The binder covered a patch of strands and connecting loops on actinodefensin-associated protein B, from an unclassified Streptomyces. This surface was made mostly of hydrophobic and small polar residues, with an arginine and an aspartate among them.

Target sequence, possibly a single domain of the protein: MTTTPSTTPPPLPQLPPPGTPLRLGERVTLTPLPFGGAVLAAGSSLAVSDCGERDAEILGRLLGVGVPPPEAGAPVARFTAQLIAAGWLVPDRSS

Starting design, a 68-residue minibinder: SPEEIAAFYQALKDLKDLLAQLPETPEEQAAARAMFDEIVKKNGLIAEHAATLRGILEKVFEEMRKAN

Predicted complex (target, then binder):
């Protein structure tokens, strides 16, 4: 009897506490699009990422309010974690 | 219009490809600006959309210059 390999999806990166202030990463710029959505651009890596209208609204809330509470849901938490992991957003430390 | 927005996103994709060439020197940045003009022409962008993309390009170069 062979053991079945256990492939568990990686856990979401831990987020800072809800409400933790977030800011754009170093040399990152945010450009709102005239028809909705936004573009993030990094001067350090020349990386450019566009986001749709919904993602841009979430991003604006993250920059205004900070880390979302758990009731915002897993898709929002995952999006927030991806932005932090890629360096688009950085938390201000608070403790 | 949907056609104008689609042209913008195609031009944005072309801009991402342009920046992936890592135009870091002033000479490379000048060449990149010339290529950007071709991207605008190729995709037929309206002036407002071309200006938005040009702003993104210049902000990236400005931020890179600050990195020193």
């Amino acid at each position: 009897m062979t053991t079945t390999p256990s492939t568990t999806p990686p856990p979401l990166p831990q987020l800072p506490p809800p409400g933790t202030p977030l800011r754009l990463g170093e040399r990152v710029t945010l450009t709102p699009l005239p028809f909705g959505g936004a573009v993030l651009a990094a001067g350090s890596s020349l990386a450019v990422s566009d986001c749709g209208e919904r993602d841009a609204e979430i991003l604006g809330r993250l920059l205004g309010v900070g880390v979302p509470p758990p009731e915002a849901g897993a898709p929002v938490a995952r999006f927030t974690a991806q932005l932090i992991a890629a360096g688009w957003l950085v938390p201000d430390r608070s403790s | 219009s949907p056609e104008e927005i689609a042209a913008f996103y195609q031009a944005l994709k072309d801009l991402k490809d342009l920046l992936a060439q890592l135009p870091e020197t002033p000479e490379e940045q000048a060449a990149a600006r010339a290529m950007f003009d071709e991207i605008v022409k190729k995709n037929g962008l309206i002036a407002e959309h071309a200006a938005t993309l040009r702003g993104i390009l210049e902000k990236v170069f400005e931020e890179m210059r600050k990195a020193n």

All structures here were computed, and each effect on binding reflects a model's assessment of the predicted interface, not a measurement. A script chose the substitutions, always in the binder, and each mutant was compared with the parent sequence, meaning the best design up to that point.

The first mutant combined F8M, K16Y, L22I and A67E. In the starting design, F8 lay against target L33 and F35, K16 met target V48 and formed a salt bridge with D50, L22 touched target L46, and A67 touched target R27. Predicted binding was much weaker, and the mutant could not be placed reliably on the target. Tyrosine cannot supply the charge for the D50 salt bridge, which may have contributed, but four interface residues changed at once.

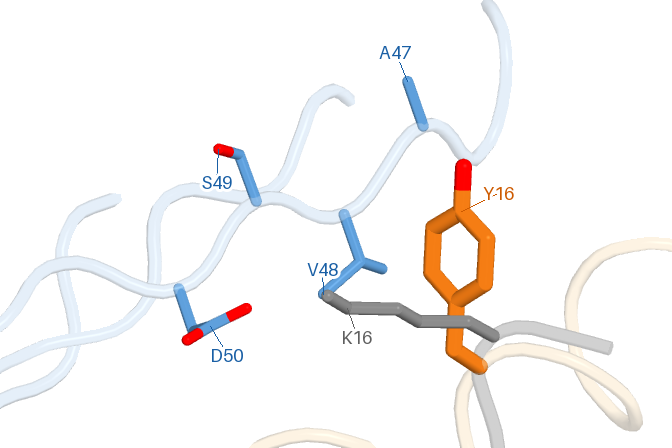
K16Y near target V48 and D50, with the old side chain gray, the new one orange and target residues blue. Only one of the repeated predictions is pictured each time, with dashes for its possible hydrogen bonds; the text follows the consensus of the predictions, so the two can differ.

Next came A34K, E48K, V60L and M64N. Binder A34 had no persistent target contact, E48 rested on target P34, and both V60 and M64 touched target L46. The modelled interface improved, and this became the parent sequence. L60 reached target A41 and A42 as well as L46, while N64 kept the L46 contact and hydrogen-bonded to the backbone of target G43. Neither new lysine made a steady contact. Elsewhere, binder F61 met L46 and E63 formed a salt bridge with target R27, although K66 came close to that like charge and K59 lost its hydrogen bond to target T31. Fuller packing by leucine and a polar partner for the loop backbone are plausible explanations, though neither was tested alone.

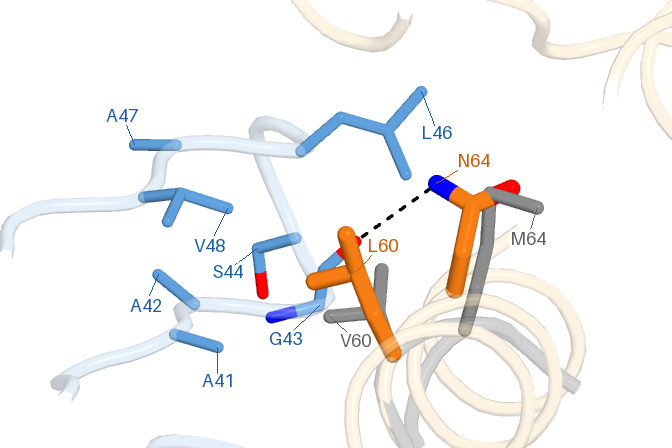
V60L and M64N beside target A41, A42, G43 and L46.

Y9I, K16M, E63W and A67Q were then tried together. Y9 had lain against target F35, K16 and E63 had paired with target D50 and R27, and A67 now sat by target S44. These substitutions were predicted to weaken binding greatly. No dependable binding arrangement emerged, perhaps because both salt-bridging residues had become uncharged.

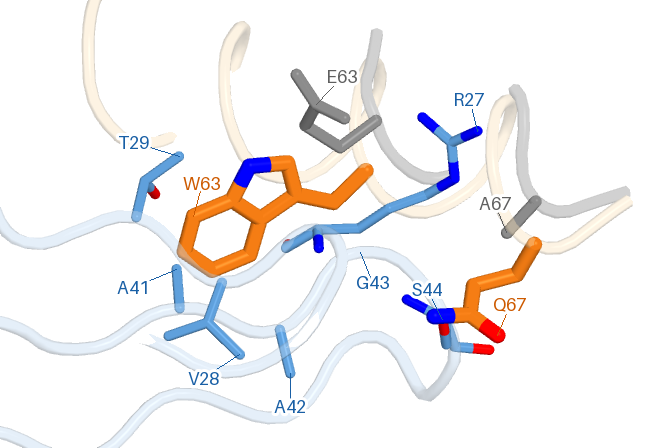
E63W and A67Q near target R27, T29 and S44, with the mutant laid onto the parent's pose.

Another mutant carried F8V, L19W, E24D and L60A. F8 covered target L33 and F35, L19 grazed target L46 and V48, E24 grazed L46, and L60 lay across target A41, A42 and L46. It was predicted to bind far more weakly. W19 spread over target A41 and L46 through V48, but V8 kept only F35, and D24 and A60 made no steady contact. The R27 salt bridge also disappeared. Alanine was probably too short to fill the space leucine had occupied, and the added tryptophan contacts did not rescue the combination.

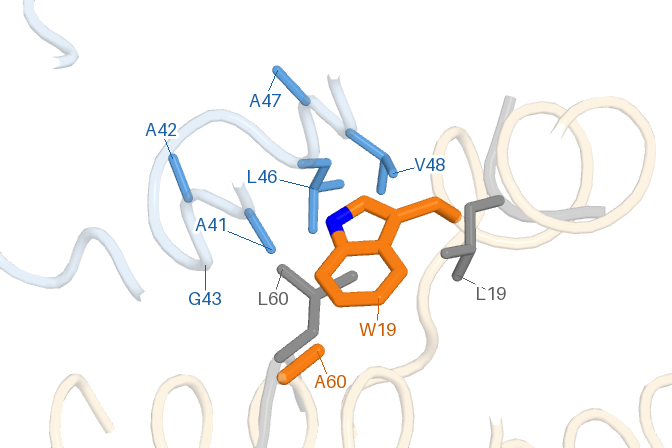
L19W and L60A near target A41, A42, L46 and V48.

The set L22T, L60M, F61R and E63W replaced three binder residues around target L46, of which L22 touched it only lightly, along with the glutamate paired with target R27. Predicted binding was sharply reduced. M60 still reached target A41, G43, L46 and V48, and T22 brushed L46, but R61 and W63 had no lasting contacts, and binder N64 lost its hydrogen bond to G43. Giving up both an aromatic contact and a charge pair may have loosened this end of helix 3.

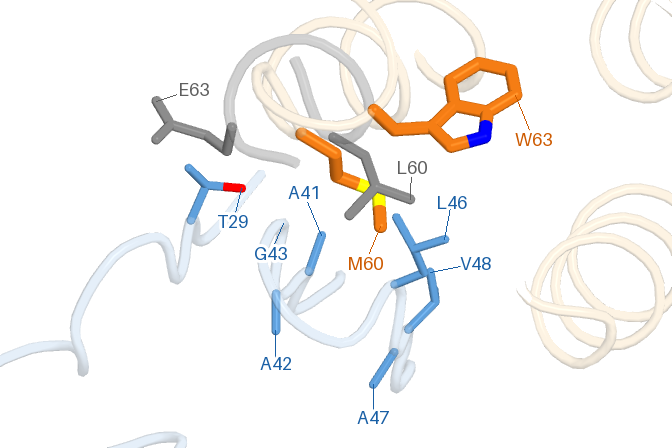
L60M and E63W with target T29, A41, L46 and V48.

In the mutant with K16R, K59L, K66D and A67T, the outgoing K16 had paired with target D50, K59 had touched target T29, K66 had sat against target R27, and A67 had met target S44. The modelled interface deteriorated badly, leaving the binder's position uncertain. The parent's contacts offered no clear explanation, since arginine kept the charge at position 16 and aspartate might have been expected to suit R27.

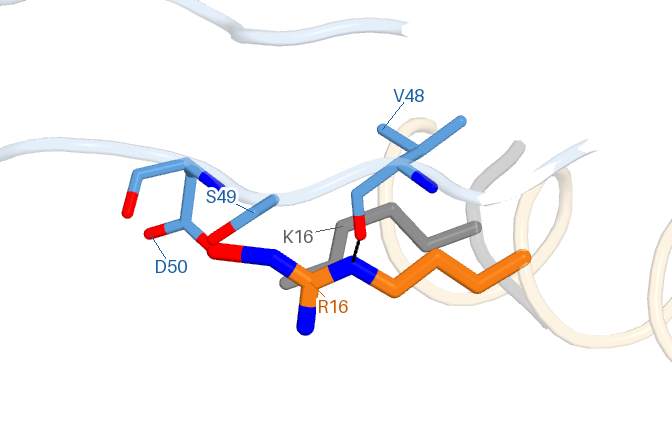
K16R near target V48, S49 and D50.

K16R and F8V each reappeared, now together with I5L and N64H. I5 and F8 had flanked target F35, K16 had bridged to target D50, and N64 had bonded to the target G43 backbone. Predicted binding was essentially unchanged, so the parent sequence stayed. L5, R16 and H64 each preserved the old interactions, as their similar chemistry would suggest, while V8 lost steady contact. The F8 ring was therefore dispensable in this combination, and K16R alone seemed unlikely to explain the previous result.

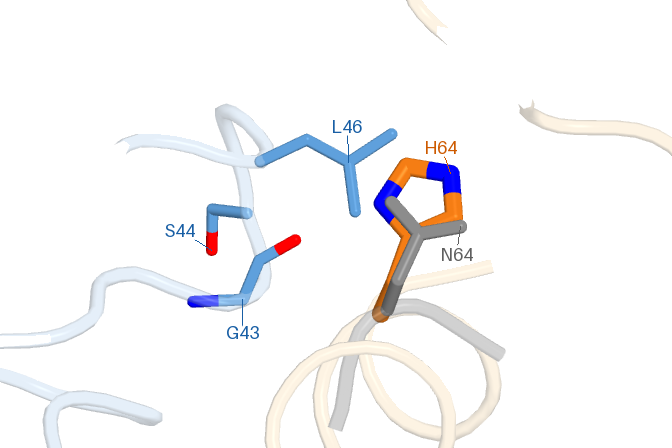
N64H beside target G43, S44 and L46.

L22Q was tested by itself, at a binder loop position where leucine only skimmed target S45 and L46. It made no appreciable difference to predicted binding and was not kept. Glutamine formed a hydrogen bond to the S45 backbone, but a bond at an exposed edge competes with water and may bring little net gain.

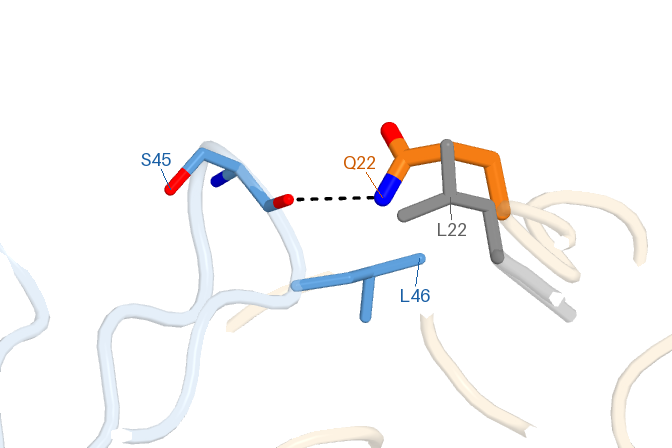
L22Q next to target S45 and L46.

P23A, L60I, N64L and A67T followed. P23 made glancing contact with target L46, L60 covered target A41, A42 and L46, N64 bonded to target G43, and A67 touched target S44. The mutant was predicted to bind much more weakly, and it could not be docked with any certainty. Leucine's side chain cannot hydrogen-bond to G43, and isoleucine branches closer to the backbone than leucine, so either could have disturbed the fit.

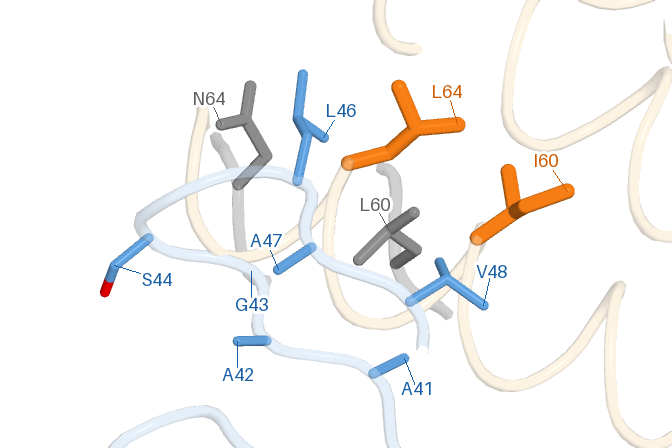
L60I and N64L near target A41, G43 and L46, with the mutant overlaid on the parent's pose.

L22Q returned alongside P2R, E24R and A47P. Binder P2 and A47 had no regular target contact, while L22 and E24 only brushed target L46. Predicted binding was stronger, and all four substitutions were carried forward. Q22 and R24 both settled against L46 and hydrogen-bonded to the target backbone, at S45 and S44 respectively. R2 and P47 made no steady contact. Because L22Q alone had been neutral, the gain presumably needed at least one of the others, with R24 the most visible candidate.

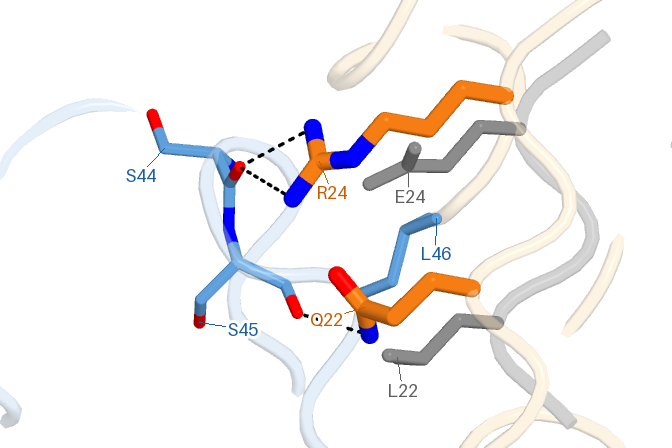
E24R and L22Q beside target S44, S45 and L46.

On this new parent sequence came I5K, D17N, R24Y and N64H. I5 touched target F35, D17 had no steady partner, and R24 and N64 bonded to the backbone at target S44 and G43. The combination was predicted to weaken binding. K5 still met F35, H64 kept its bond, and Y24 stayed against target L46, but the hydrogen bonds from binder positions 22 and 24 were both lost. A new one from binder Y9 to the target G36 backbone evidently did not compensate. A charge beside hydrophobic F35 or a looser binder loop could have been responsible.

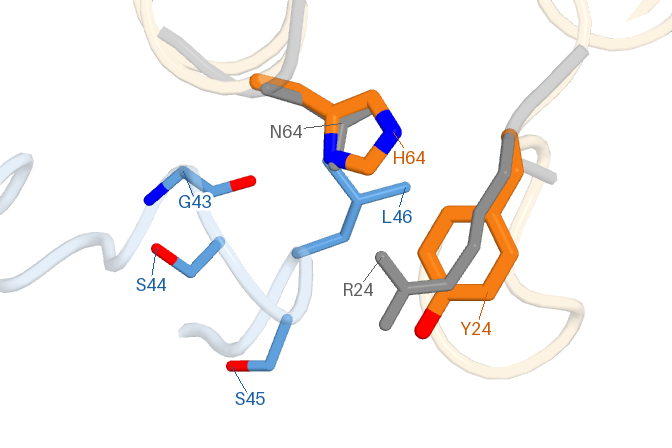
N64H and R24Y around target G43, S44, S45 and L46.

A further mutant contained K16S, I56V, N64Y and K66R. K16 had engaged target V48 and D50, I56 had lain on target T31 and V39, N64 had bonded to target G43, and K66 had touched target R27. Predicted binding was reduced. V56 kept both neighbors, but S16 lost the salt bridge, Y64 stayed in contact without its hydrogen bond, and R66 only grazed R27. Binder R24 also lost its bond to target S44. The combined loss of polar interactions seemed the likeliest cause.

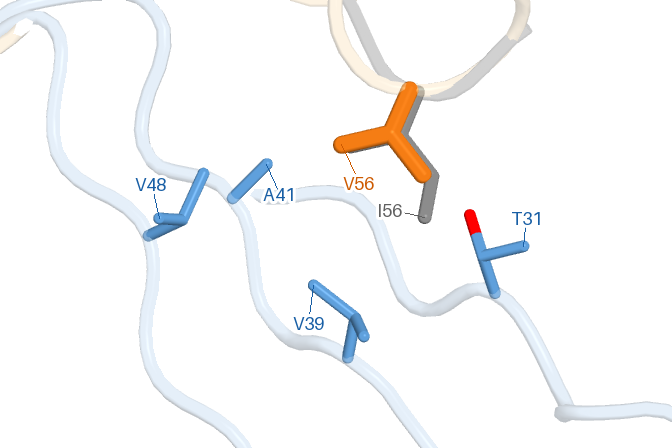
I56V with target T31, V39, A41 and V48.

The single substitution E4H changed a helix 1 residue with no consistent target contact. This mutant was predicted to bind more tightly and became the parent sequence. H4 made no steady contact either, so the interface contacts did not explain the gain. An indirect effect of removing a negative charge was possible.

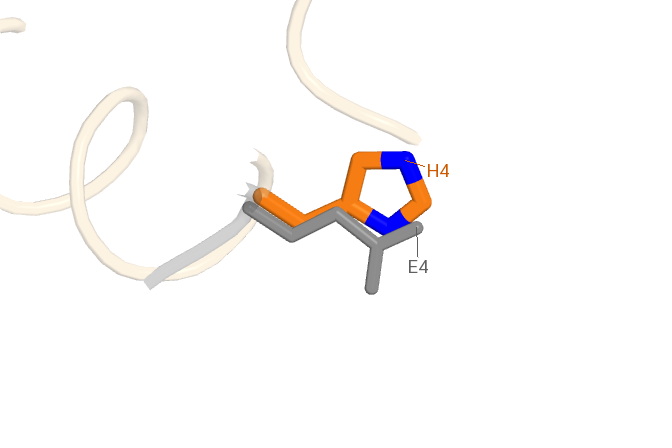
E4H, with no target residue close enough to be drawn.

L12I, Q22T, I56E and A67L were introduced together. L12 had rested against target D50, Q22 had bonded to target S45, I56 had covered target T31 and V39, and A67 had lightly touched target R27 and S44. Predicted binding fell steeply, and no trustworthy complex was obtained. I56E was a natural suspect, because burying a carboxylate against valine and threonine is usually costly.

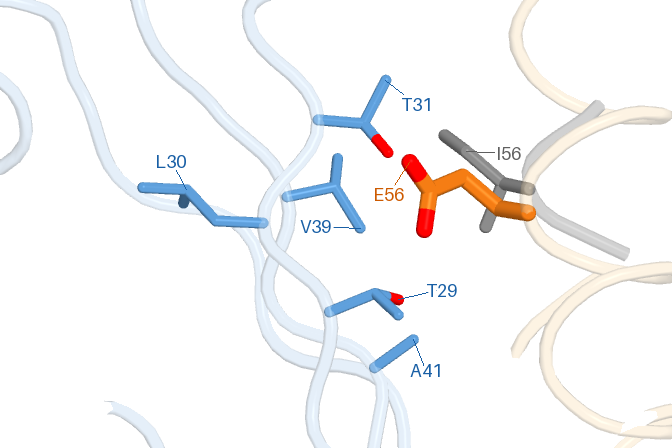
I56E near target T29, T31 and V39, with the mutant superimposed on the parent's pose.

L12P, Q22L, R24M and A67V again altered the residue beside target D50 and the lightly engaged A67, together with both loop residues that bonded to target S44 and S45. The modelled interface deteriorated severely, and the binder had no well-defined placement. Proline may have disrupted helix 1, and neither new loop side chain could replace the hydrogen bonds.

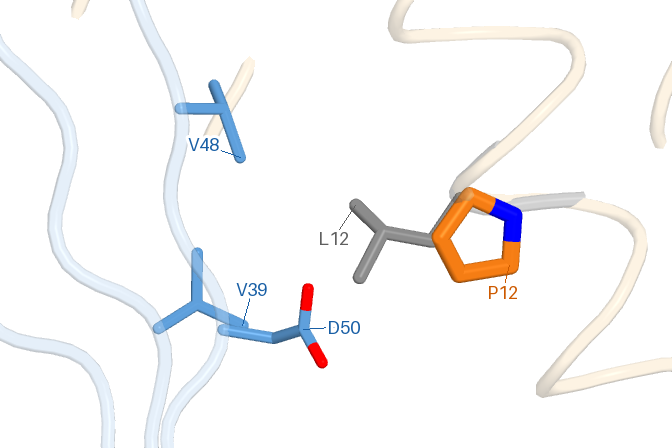
L12P near target V39, V48 and D50, with the mutant laid over the parent's pose.

With F8M, L60Y, F61M and N64I, the residues replaced were F8, which lay against target L33 and F35, and the three helix 3 residues clustered around target L46. Predicted binding was far weaker, and the model did not settle on a credible complex. Tyrosine may have been too bulky for the space beside target A41 and A42, while isoleucine gave up the hydrogen bond to G43.

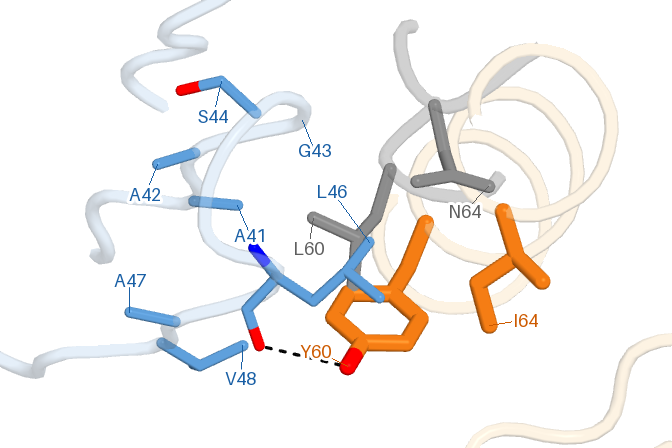
L60Y and N64I near target A41, A42, G43 and L46.

R24F, on its own, replaced the arginine that lay against target L46 and bonded to the S44 backbone. Predicted binding stayed about the same, and the parent sequence was retained. F24 kept the L46 contact without the hydrogen bond. This suggested that a large side chain covering L46 could serve as well as arginine, and that losing this bond was not enough to explain the earlier declines.

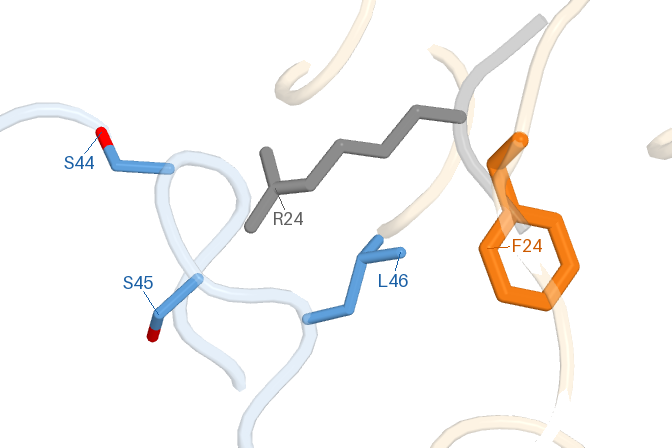
R24F beside target S44, S45 and L46.

Y9N, I56M, K59I and N64Q changed residues that touched, in turn, target F35 and D50, T31 and V39, T29, and G43 and L46. They were predicted to weaken binding substantially. M56 and I59 kept their neighbors, but N9 lost steady contact, Q64 no longer hydrogen-bonded to G43, and binder R24 came off L46. Asparagine probably lacked the reach of the tyrosine ring, and glutamine's extra carbon may have misplaced its amide.

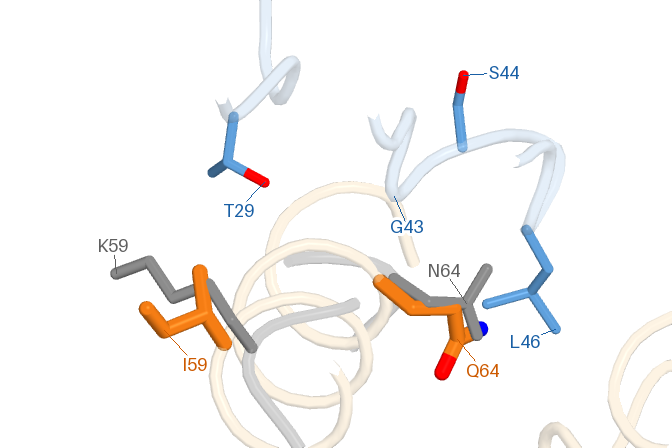
N64Q and K59I with target T29, G43, S44 and L46.

The best design overall was the E4H mutant, which carried P2R, E4H, L22Q, E24R, A34K, A47P, E48K, V60L and M64N. It was predicted to bind far more tightly than the starting design, with a confidently modelled interface.

Final sequence: SREHIAAFYQALKDLKDLLAQQPRTPEEQAAARKMFDEIVKKNGLIPKHAATLRGILEKLFEENRKAN

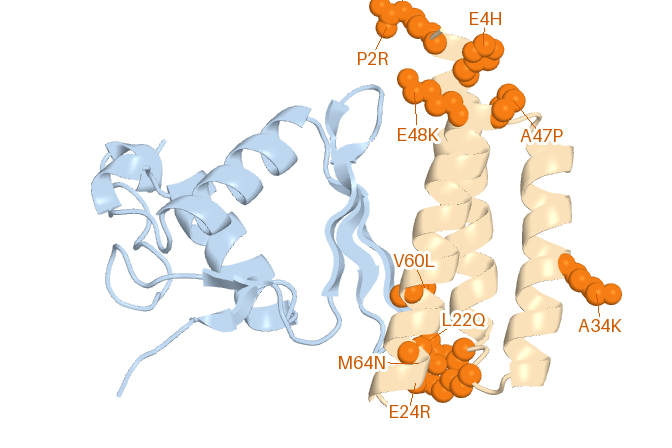
The whole final complex, with the target pale blue, the binder pale orange and side chains that differ from the start shown as orange spheres.

Since most substitutions came in groups, the preferences at individual positions remain inferences. The predictions favored a binder that surrounded target L46, with leucine at 60 also reaching A41 and A42, phenylalanine at 61, and a large side chain such as arginine or phenylalanine at 24. They favored hydrophobic cover for target T31 and V39 from I56, and for target F35 from I5 and Y9, with F8 less essential.

Around this packing, the predictions favored lysine or arginine at 16 facing target D50, glutamate at 63 facing target R27, and asparagine or histidine at 64 bonding to the G43 backbone. The hydrogen bonds from binder positions 22 and 24 appeared more optional. The changes to avoid, judging by the company they kept in mutants with weaker predicted binding, were removing either salt bridge, losing the G43 hydrogen bond, replacing L60, putting a charge at 56 and placing proline in the middle of helix 1.